# Substitutions in a nanobody against a viral tail assembly chaperone

The target is a tail assembly chaperone from Prokaryotic dsDNA virus sp.

Target sequence: MANKKRGFIDLQIGGKKRTLHFSMNFWSEFTEQMNIPLQDIGLAFEKGISLKGIRALIYSALLANDQEQGNVIDYTLFSVGTWLDNLDSEKINDIVQTMLESKILGISMSENVKPGKAKPSKAK

Starting nanobody sequence: EVKLVESGGGLVQPGGSLRLSCAASGSTFSMVLMGWYRQTPGKQRDLVADILSSGSTSYGDSVKGRFTISRDNTKNTVYLQMNSLKPEDTAVYYCYGFSSNLRMYWGQGTQVTVSS

Folding the sequences together gives this model.
Amino acid sequence: MANKKRGFIDLQIGGKKRTLHFSMNFWSEFTEQMNIPLQDIGLAFEKGISLKGIRALIYSALLANDQEQGNVIDYTLFSVGTWLDNLDSEKINDIVQTMLESKILGISMSENVKPGKAKPSKAK
Amino acid sequence: EVKLVESGGGLVQPGGSLRLSCAASGSTFSMVLMGWYRQTPGKQRDLVADILSSGSTSYGDSVKGRFTISRDNTKNTVYLQMNSLKPEDTAVYYCYGFSSNLRMYWGQGTQVTVSS
């Protein structure tokens, strides 16, 4: 069954089939979790994302879908962290492709100058 | 270490064509997204075009119909065919990549100048 819509991906994670949605609600939650404004969110990926960042990404996409659908939220940020072992490289590739389909990362990059010059770290 | 290397920039007359190339070297990860942004001095960076490894493309409005992006996944290389070039296309063109290990890469940029 071809159940993939743009920006949606299904995973078997946390004991059942769950749906991630990379909507504007995802980007809103993810930027909050990372404490990085949307215009700068590309910085989360410049030096590689941490495990805390990966769980924030997965959590935010789960939350976006479930809140949009009115589903019961039966997980927390930390419970999502315990599920990361279920993500092999193939599944991560599919997640990344789905996230990039939103093109929001591209908008963030349009707002930044990439000069190869000394730029302040966004460690806030 | 992964490097993105652009080539193919230069000076061209209005109405002319150029083809940019960008190769990702040193990577053991697939490049899920590759593409191009451009920047003129004093302005923010604009999306020119990008392409997912699936083949799905996006174009900036000002280049739609004139530019064509393509990629060779076996070489981790992206190409930008730029036709019907205009003076307003003058910019530094930066190759961009986003890898399957959730990391973003930028090239050093190549100058495209469209002038009589």

All structures and outcomes here are computed from models of the binding interface, and none is measured.

## The CDR loops along target residues 92 to 103

The first variant has methionine in place of binder Val32 (numbering runs sequentially along each chain). This CDR1 valine rests against target Val96, Gln97 and Leu100. Relative to the starting design, the substitution greatly weakens the predicted association. The variant has no reliable docked position, which suggests that a long side chain does not fit this close to the target helix.

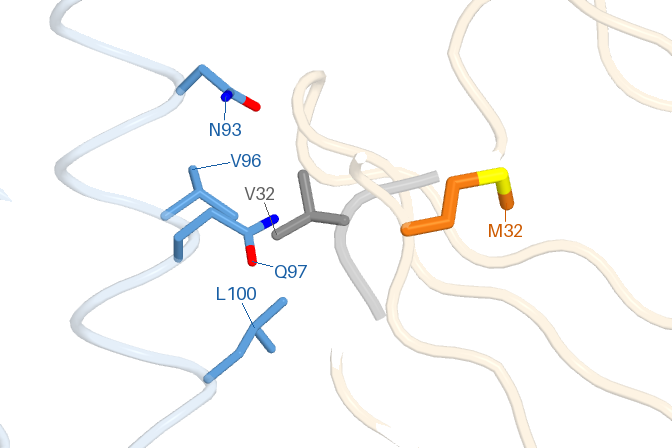
Methionine in place of binder Val32 near target Asn93, Val96, Gln97 and Leu100, with the old side chain gray, the new one orange and the target's residues blue. In every panel, a dashed line is a polar contact in that particular model; the description keeps to bonds found in a majority of the models.

In CDR2, tryptophan goes in place of Asp50, which forms a salt bridge with target Lys103. With this substitution, predicted affinity falls steeply, and the model cannot place the binder with any certainty. Tryptophan removes the charge pairing and adds a bulky ring, and either could be responsible.

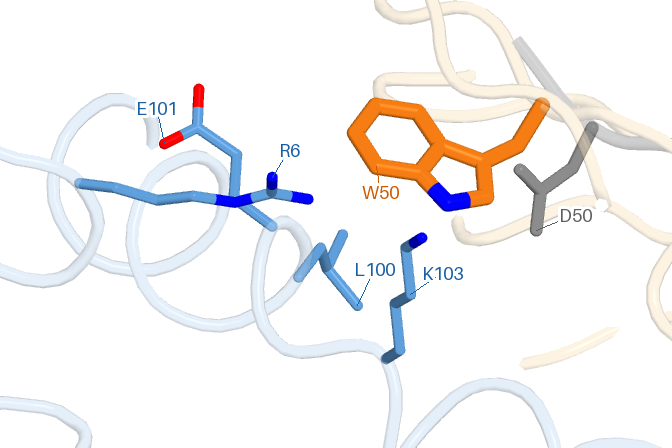
Tryptophan in place of binder Asp50, with target Leu100, Glu101 and Lys103.

Next comes threonine in place of CDR3 Ser100, which only grazes target Ile92, Asn93 and Val96. This variant is predicted to bind less avidly than the starting design. Threonine sits against target Asn93, a contact that does not explain the loss. Its branch next to the backbone may suit the loop's shape poorly.

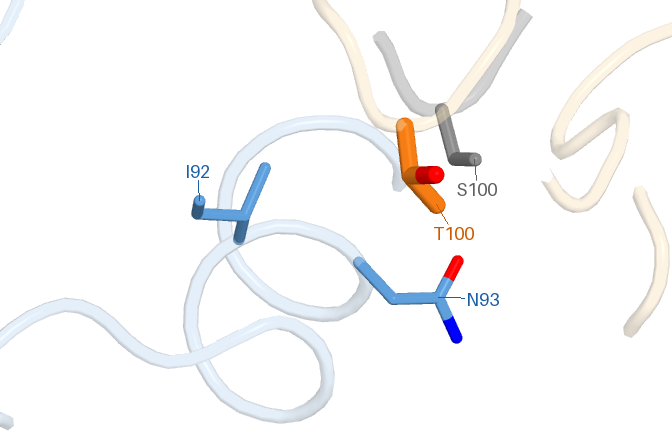
Threonine in place of binder Ser100, with target Ile92 and Asn93.

## The base of CDR3

Valine is tried in place of binder Tyr96, which lies against target Met109. Relative to the starting design, the substitution strengthens the modelled association. Valine keeps the Met109 contact, and binder Ser54 gains a hydrogen bond to target Gln97. A compact hydrophobic group seems sufficient here, and removing the ring may let the binder settle differently. This becomes the best design so far, and the valine is carried forward.

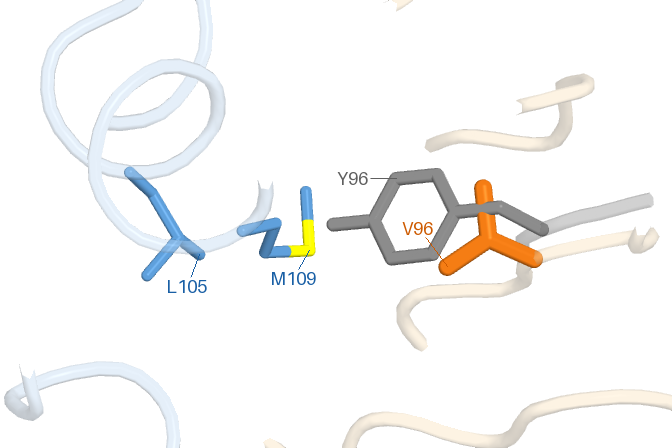
Valine in place of binder Tyr96, with target Leu105 and Met109.

Leucine then goes in place of binder Phe98, whose ring nestles among target Phe45, Val96, Met99, Leu100 and Leu105. Predicted affinity drops sharply, and no dependable binding arrangement emerges. Leucine is also hydrophobic, so this patch probably needs the size and flat shape of the ring as well.

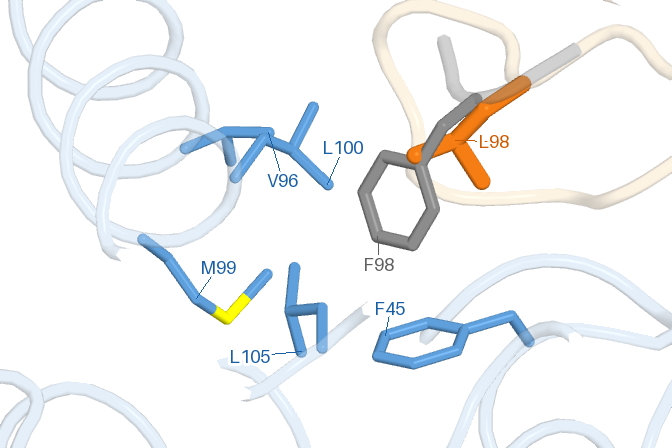
Leucine in place of binder Phe98, with target Phe45, Val96, Met99, Leu100 and Leu105.

The neighboring substitution is arginine in place of binder Ser99, which makes only faint contact with target Val96. The variant is expected to bind far less avidly than the best design so far. Its position on the target is uncertain, so contacts offer no explanation. A long, charged side chain might disturb the loop that presents Phe98.

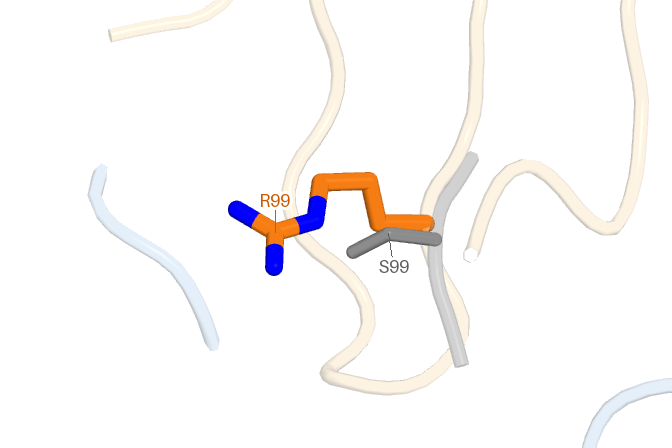
Arginine in place of binder Ser99, with no target residue near enough to be drawn.

## Around target Asn93 and Gln97

In CDR2, phenylalanine goes in place of Leu52, which leans on target Gln97, Leu100 and Glu101. Relative to the best design so far, this strengthens the predicted association. The ring meets the same residues, perhaps covering Leu100 and the nonpolar stems of its polar neighbors more fully. Binder Val32 trades its contact with target Leu100 for one with Asn93, and binder Arg45 loses touch with target Val113. Phe52 is kept alongside Val96 in the binder.

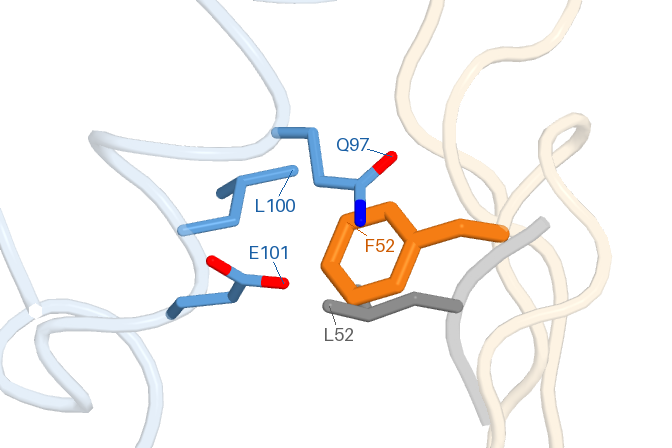
Phenylalanine in place of binder Leu52, with target Gln97, Leu100 and Glu101.

Another variant has glutamate in place of binder Ser100, the residue that skims target Ile92, Asn93 and Val96. With this substitution, predicted affinity holds about level. Glutamate hydrogen-bonds to target Ser89, while binder Ser53 takes over from Ser30 in bonding to target Asn93. Such polar bonds may gain little because they compete with water. Since glutamate is tolerated, size alone cannot explain the threonine result. The serine stays.

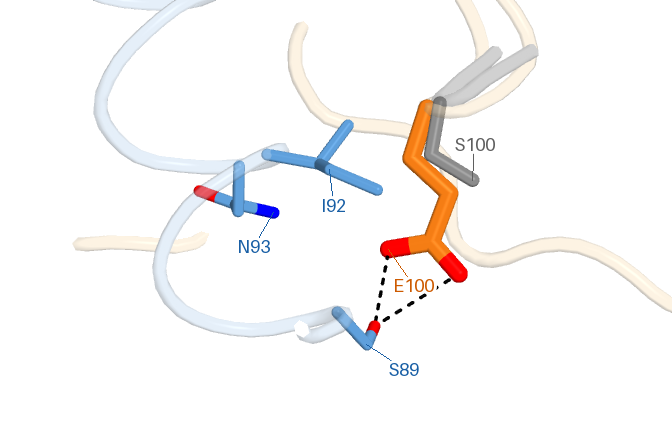
Glutamate in place of binder Ser100, with target Ser89, Ile92 and Asn93.

Phenylalanine is tried in place of binder Val32, which now touches target Asn93, Val96 and Gln97. This variant is predicted to bind much less avidly than the best design so far, and the model finds no convincing complex. As with methionine, the likely trouble is too much bulk against the helix.

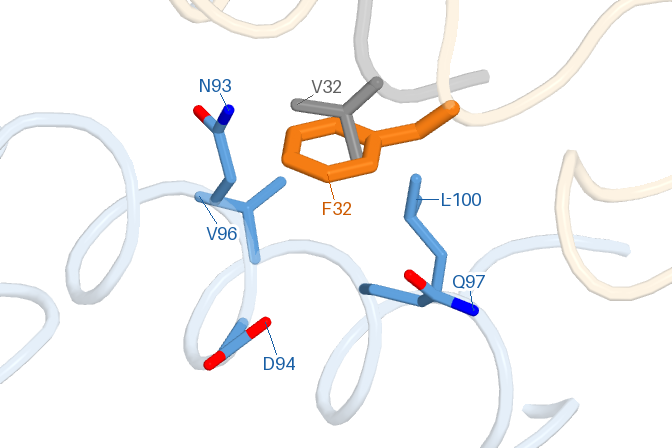
Phenylalanine in place of binder Val32, with target Asn93, Asp94, Val96, Gln97 and Leu100.

Histidine then goes in place of binder Phe52, which covers target Gln97, Leu100 and Glu101. The substitution greatly weakens the modelled association and leaves the docking uncertain. Histidine is aromatic but smaller and more polar than phenylalanine. Since leucine also serves here, hydrophobic character appears to matter more than simply having a ring.

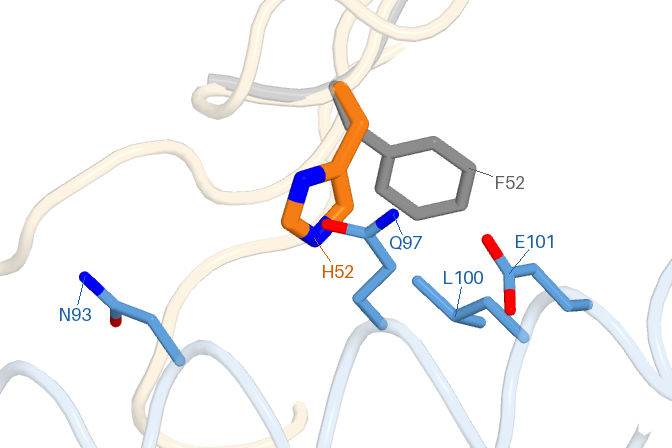
Histidine in place of binder Phe52, with the variant laid onto the earlier design's pose beside target Asn93, Gln97, Leu100 and Glu101.

## The target's hydrophobic patch and its rim

In CDR3, lysine goes in place of Arg103, which hydrogen-bonds to the backbone of target Glu46 and rests against Lys47. Predicted affinity is essentially unchanged. Lysine bonds to the backbone of both target residues and touches Gly48. One long, positive side chain apparently does as well as the other, and the arginine remains.

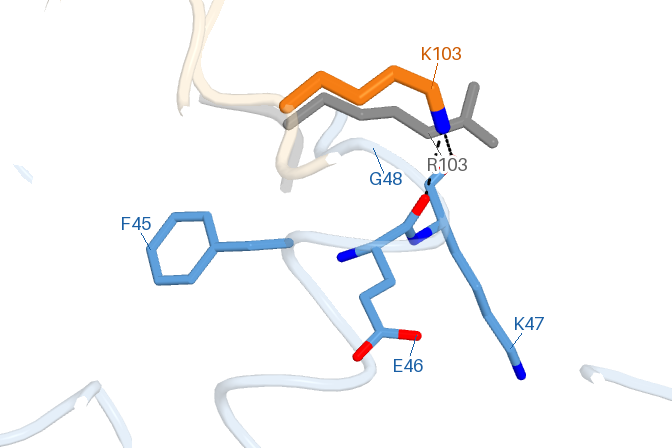
Lysine in place of binder Arg103, with target Phe45, Glu46, Lys47 and Gly48.

Next is phenylalanine in place of binder Leu102, which reaches among target Phe45, Ile49, Ile54, Leu57 and Val96. The variant is expected to bind more avidly than the best design so far. The ring keeps those contacts and adds target Ile95, although binder Arg45 loses a hydrogen bond to target Ser110. This hydrophobic pocket seems to have room that leucine leaves unfilled. Phe102 is carried forward with the earlier two substitutions.

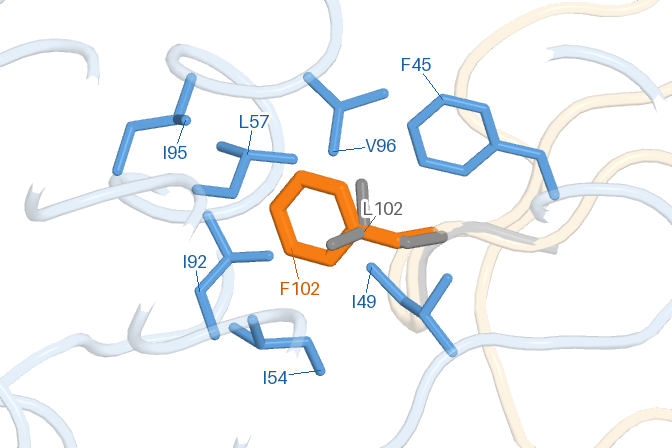
Phenylalanine in place of binder Leu102, with target Phe45, Ile49, Ile54, Leu57, Ile95 and Val96.

In CDR1, tyrosine goes in place of Leu33, which contacts target Leu100. Relative to the best design so far, this does not appreciably alter the predicted association. Tyrosine keeps Leu100 and also reaches target Met109. Other binder residues already cover that methionine, which may be why the extra contact adds little. The leucine is retained.

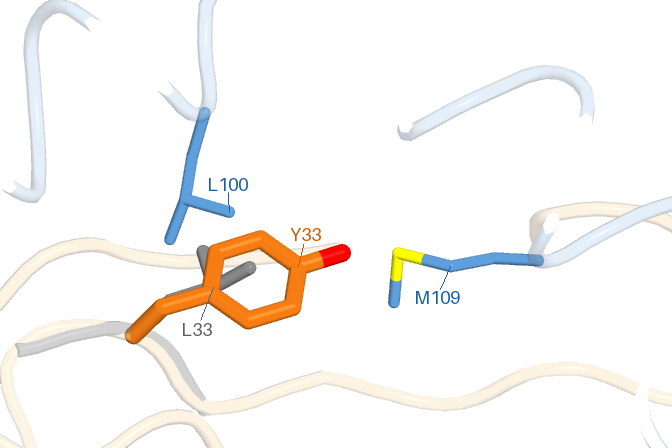
Tyrosine in place of binder Leu33, with target Leu100 and Met109.

Glutamine is tried in place of binder Phe98, still surrounded by target Phe45, Val96, Met99, Leu100 and Leu105. Predicted affinity falls a long way. Glutamine only brushes Leu100, and the binder loses the hydrogen bonds from Ser30 to target Asn93 and from Arg45 to the backbone of target Ser110, as well as the contact between Tyr37 and target Met109. A new backbone bond from binder Asn101 to target Ile49 and a contact from binder Phe102 to target Met99 do not compensate. Together with the leucine variant, this suggests that the ring anchors the interface.

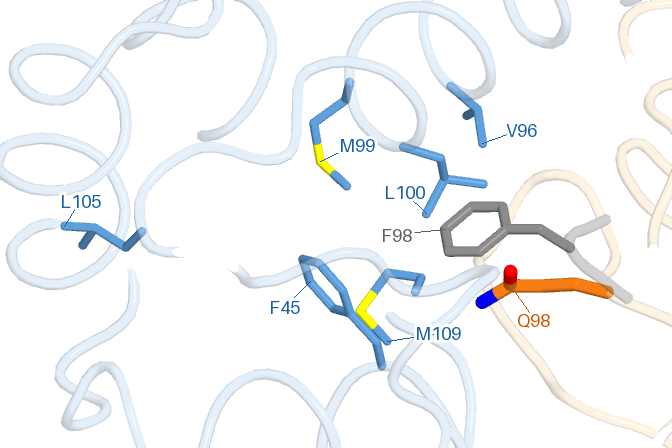
Glutamine in place of binder Phe98, with target Phe45, Val96, Met99, Leu100, Leu105 and Met109.

## CDR1 at the helix and CDR3 at the adjoining loop

Leucine goes in place of binder Val32, which sits against target Asn93, Val96 and Gln97. This variant is predicted to bind far less avidly than the best design so far. Leucine keeps Asn93 and Val96 but not Gln97, and the hydrogen bonds from binder Ser30 to target Asn93 and from binder Ser54 to target Gln97 disappear. Binder Phe102 shifts from target Ile95 to Ile92, while binder Gln44 and Arg45 gain contacts with target Ser110. One extra carbon seems enough to push the binder out of register.

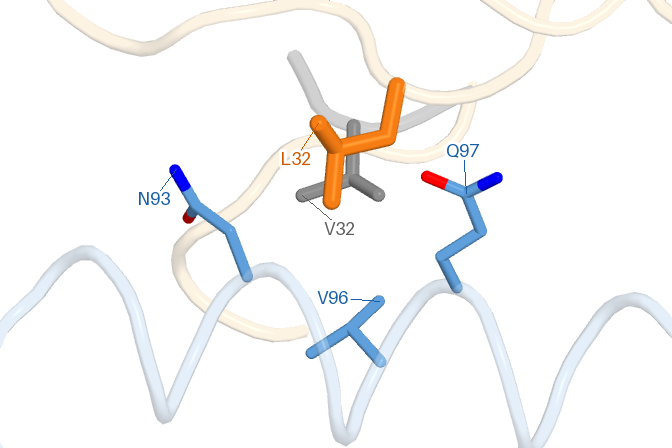
Leucine in place of binder Val32, with target Asn93, Val96 and Gln97.

Serine is also tried in place of binder Val32, facing the same target Asn93, Val96 and Gln97. It weakens the modelled association, though less than the larger residues do. Serine hydrogen-bonds to Asn93 and touches Val96 but loses Gln97. Binder Gln44 and Arg45 again engage target Ser110, and binder Phe102 adds target Ile92. Serine probably fits the space but supplies less nonpolar surface than valine.

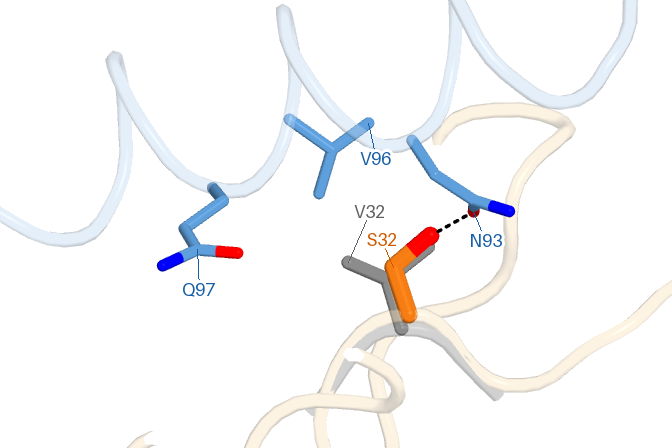
Serine in place of binder Val32, with target Asn93, Val96 and Gln97.

Threonine goes in place of binder Arg103, which bonds to the backbone of target Glu46 and now touches Gly48. Predicted affinity holds roughly steady, even though threonine makes only glancing contact with target Phe45, Glu46 and Gly48. Neither the charge nor the hydrogen bond appears essential at this position. The arginine stays.

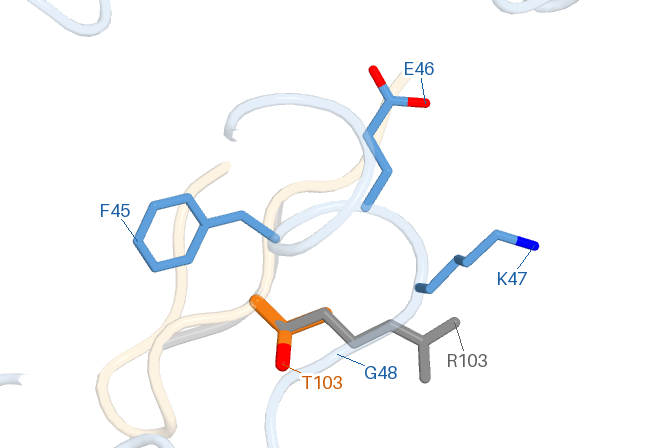
Threonine in place of binder Arg103, with target Phe45, Glu46, Lys47 and Gly48.

## What the predictions favor at this interface

The best design overall has phenylalanine in place of Leu52, valine in place of Tyr96 and phenylalanine in place of Leu102. It is predicted to bind far better than the starting nanobody, with a confidently modelled interface.

Final sequence: EVKLVESGGGLVQPGGSLRLSCAASGSTFSMVLMGWYRQTPGKQRDLVADIFSSGSTSYGDSVKGRFTISRDNTKNTVYLQMNSLKPEDTAVYYCVGFSSNFRMYWGQGTQVTVSS

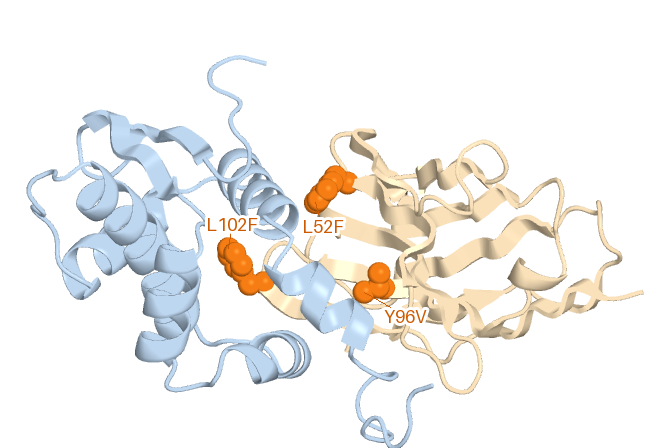
The whole final complex, with the target pale blue, the binder pale orange and the side chains that differ from the start as orange spheres.

The predictions favor aromatic, hydrophobic side chains at the center. Binder Phe98 covers the patch formed by target Phe45, Val96, Met99, Leu100 and Leu105, and binder Phe102 fills the adjoining pocket toward target Ile54, Leu57 and Ile95. Binder Phe52 adds a nonpolar face over target Gln97, Leu100 and Glu101.

Elsewhere, compact residues fare best. Valine outperforms every larger or smaller alternative tried at binder position 32, and it improves on tyrosine at binder position 96, against target Met109. Binder Met104, Trp106 and Tyr37 also meet that methionine, and binder Met104 and Arg45 form backbone hydrogen bonds with target Phe45 and Ser110, but these positions are untested. Binder positions 33 and 103 tolerate the alternatives tried without a predicted gain.

In the binder, the predictions argue against extra bulk at position 32, a smaller or polar replacement for Phe98, histidine at 52, tryptophan at 50, arginine at 99 and threonine at 100. Overall, they favor a close hydrophobic fit over additional polar bonds around the edge.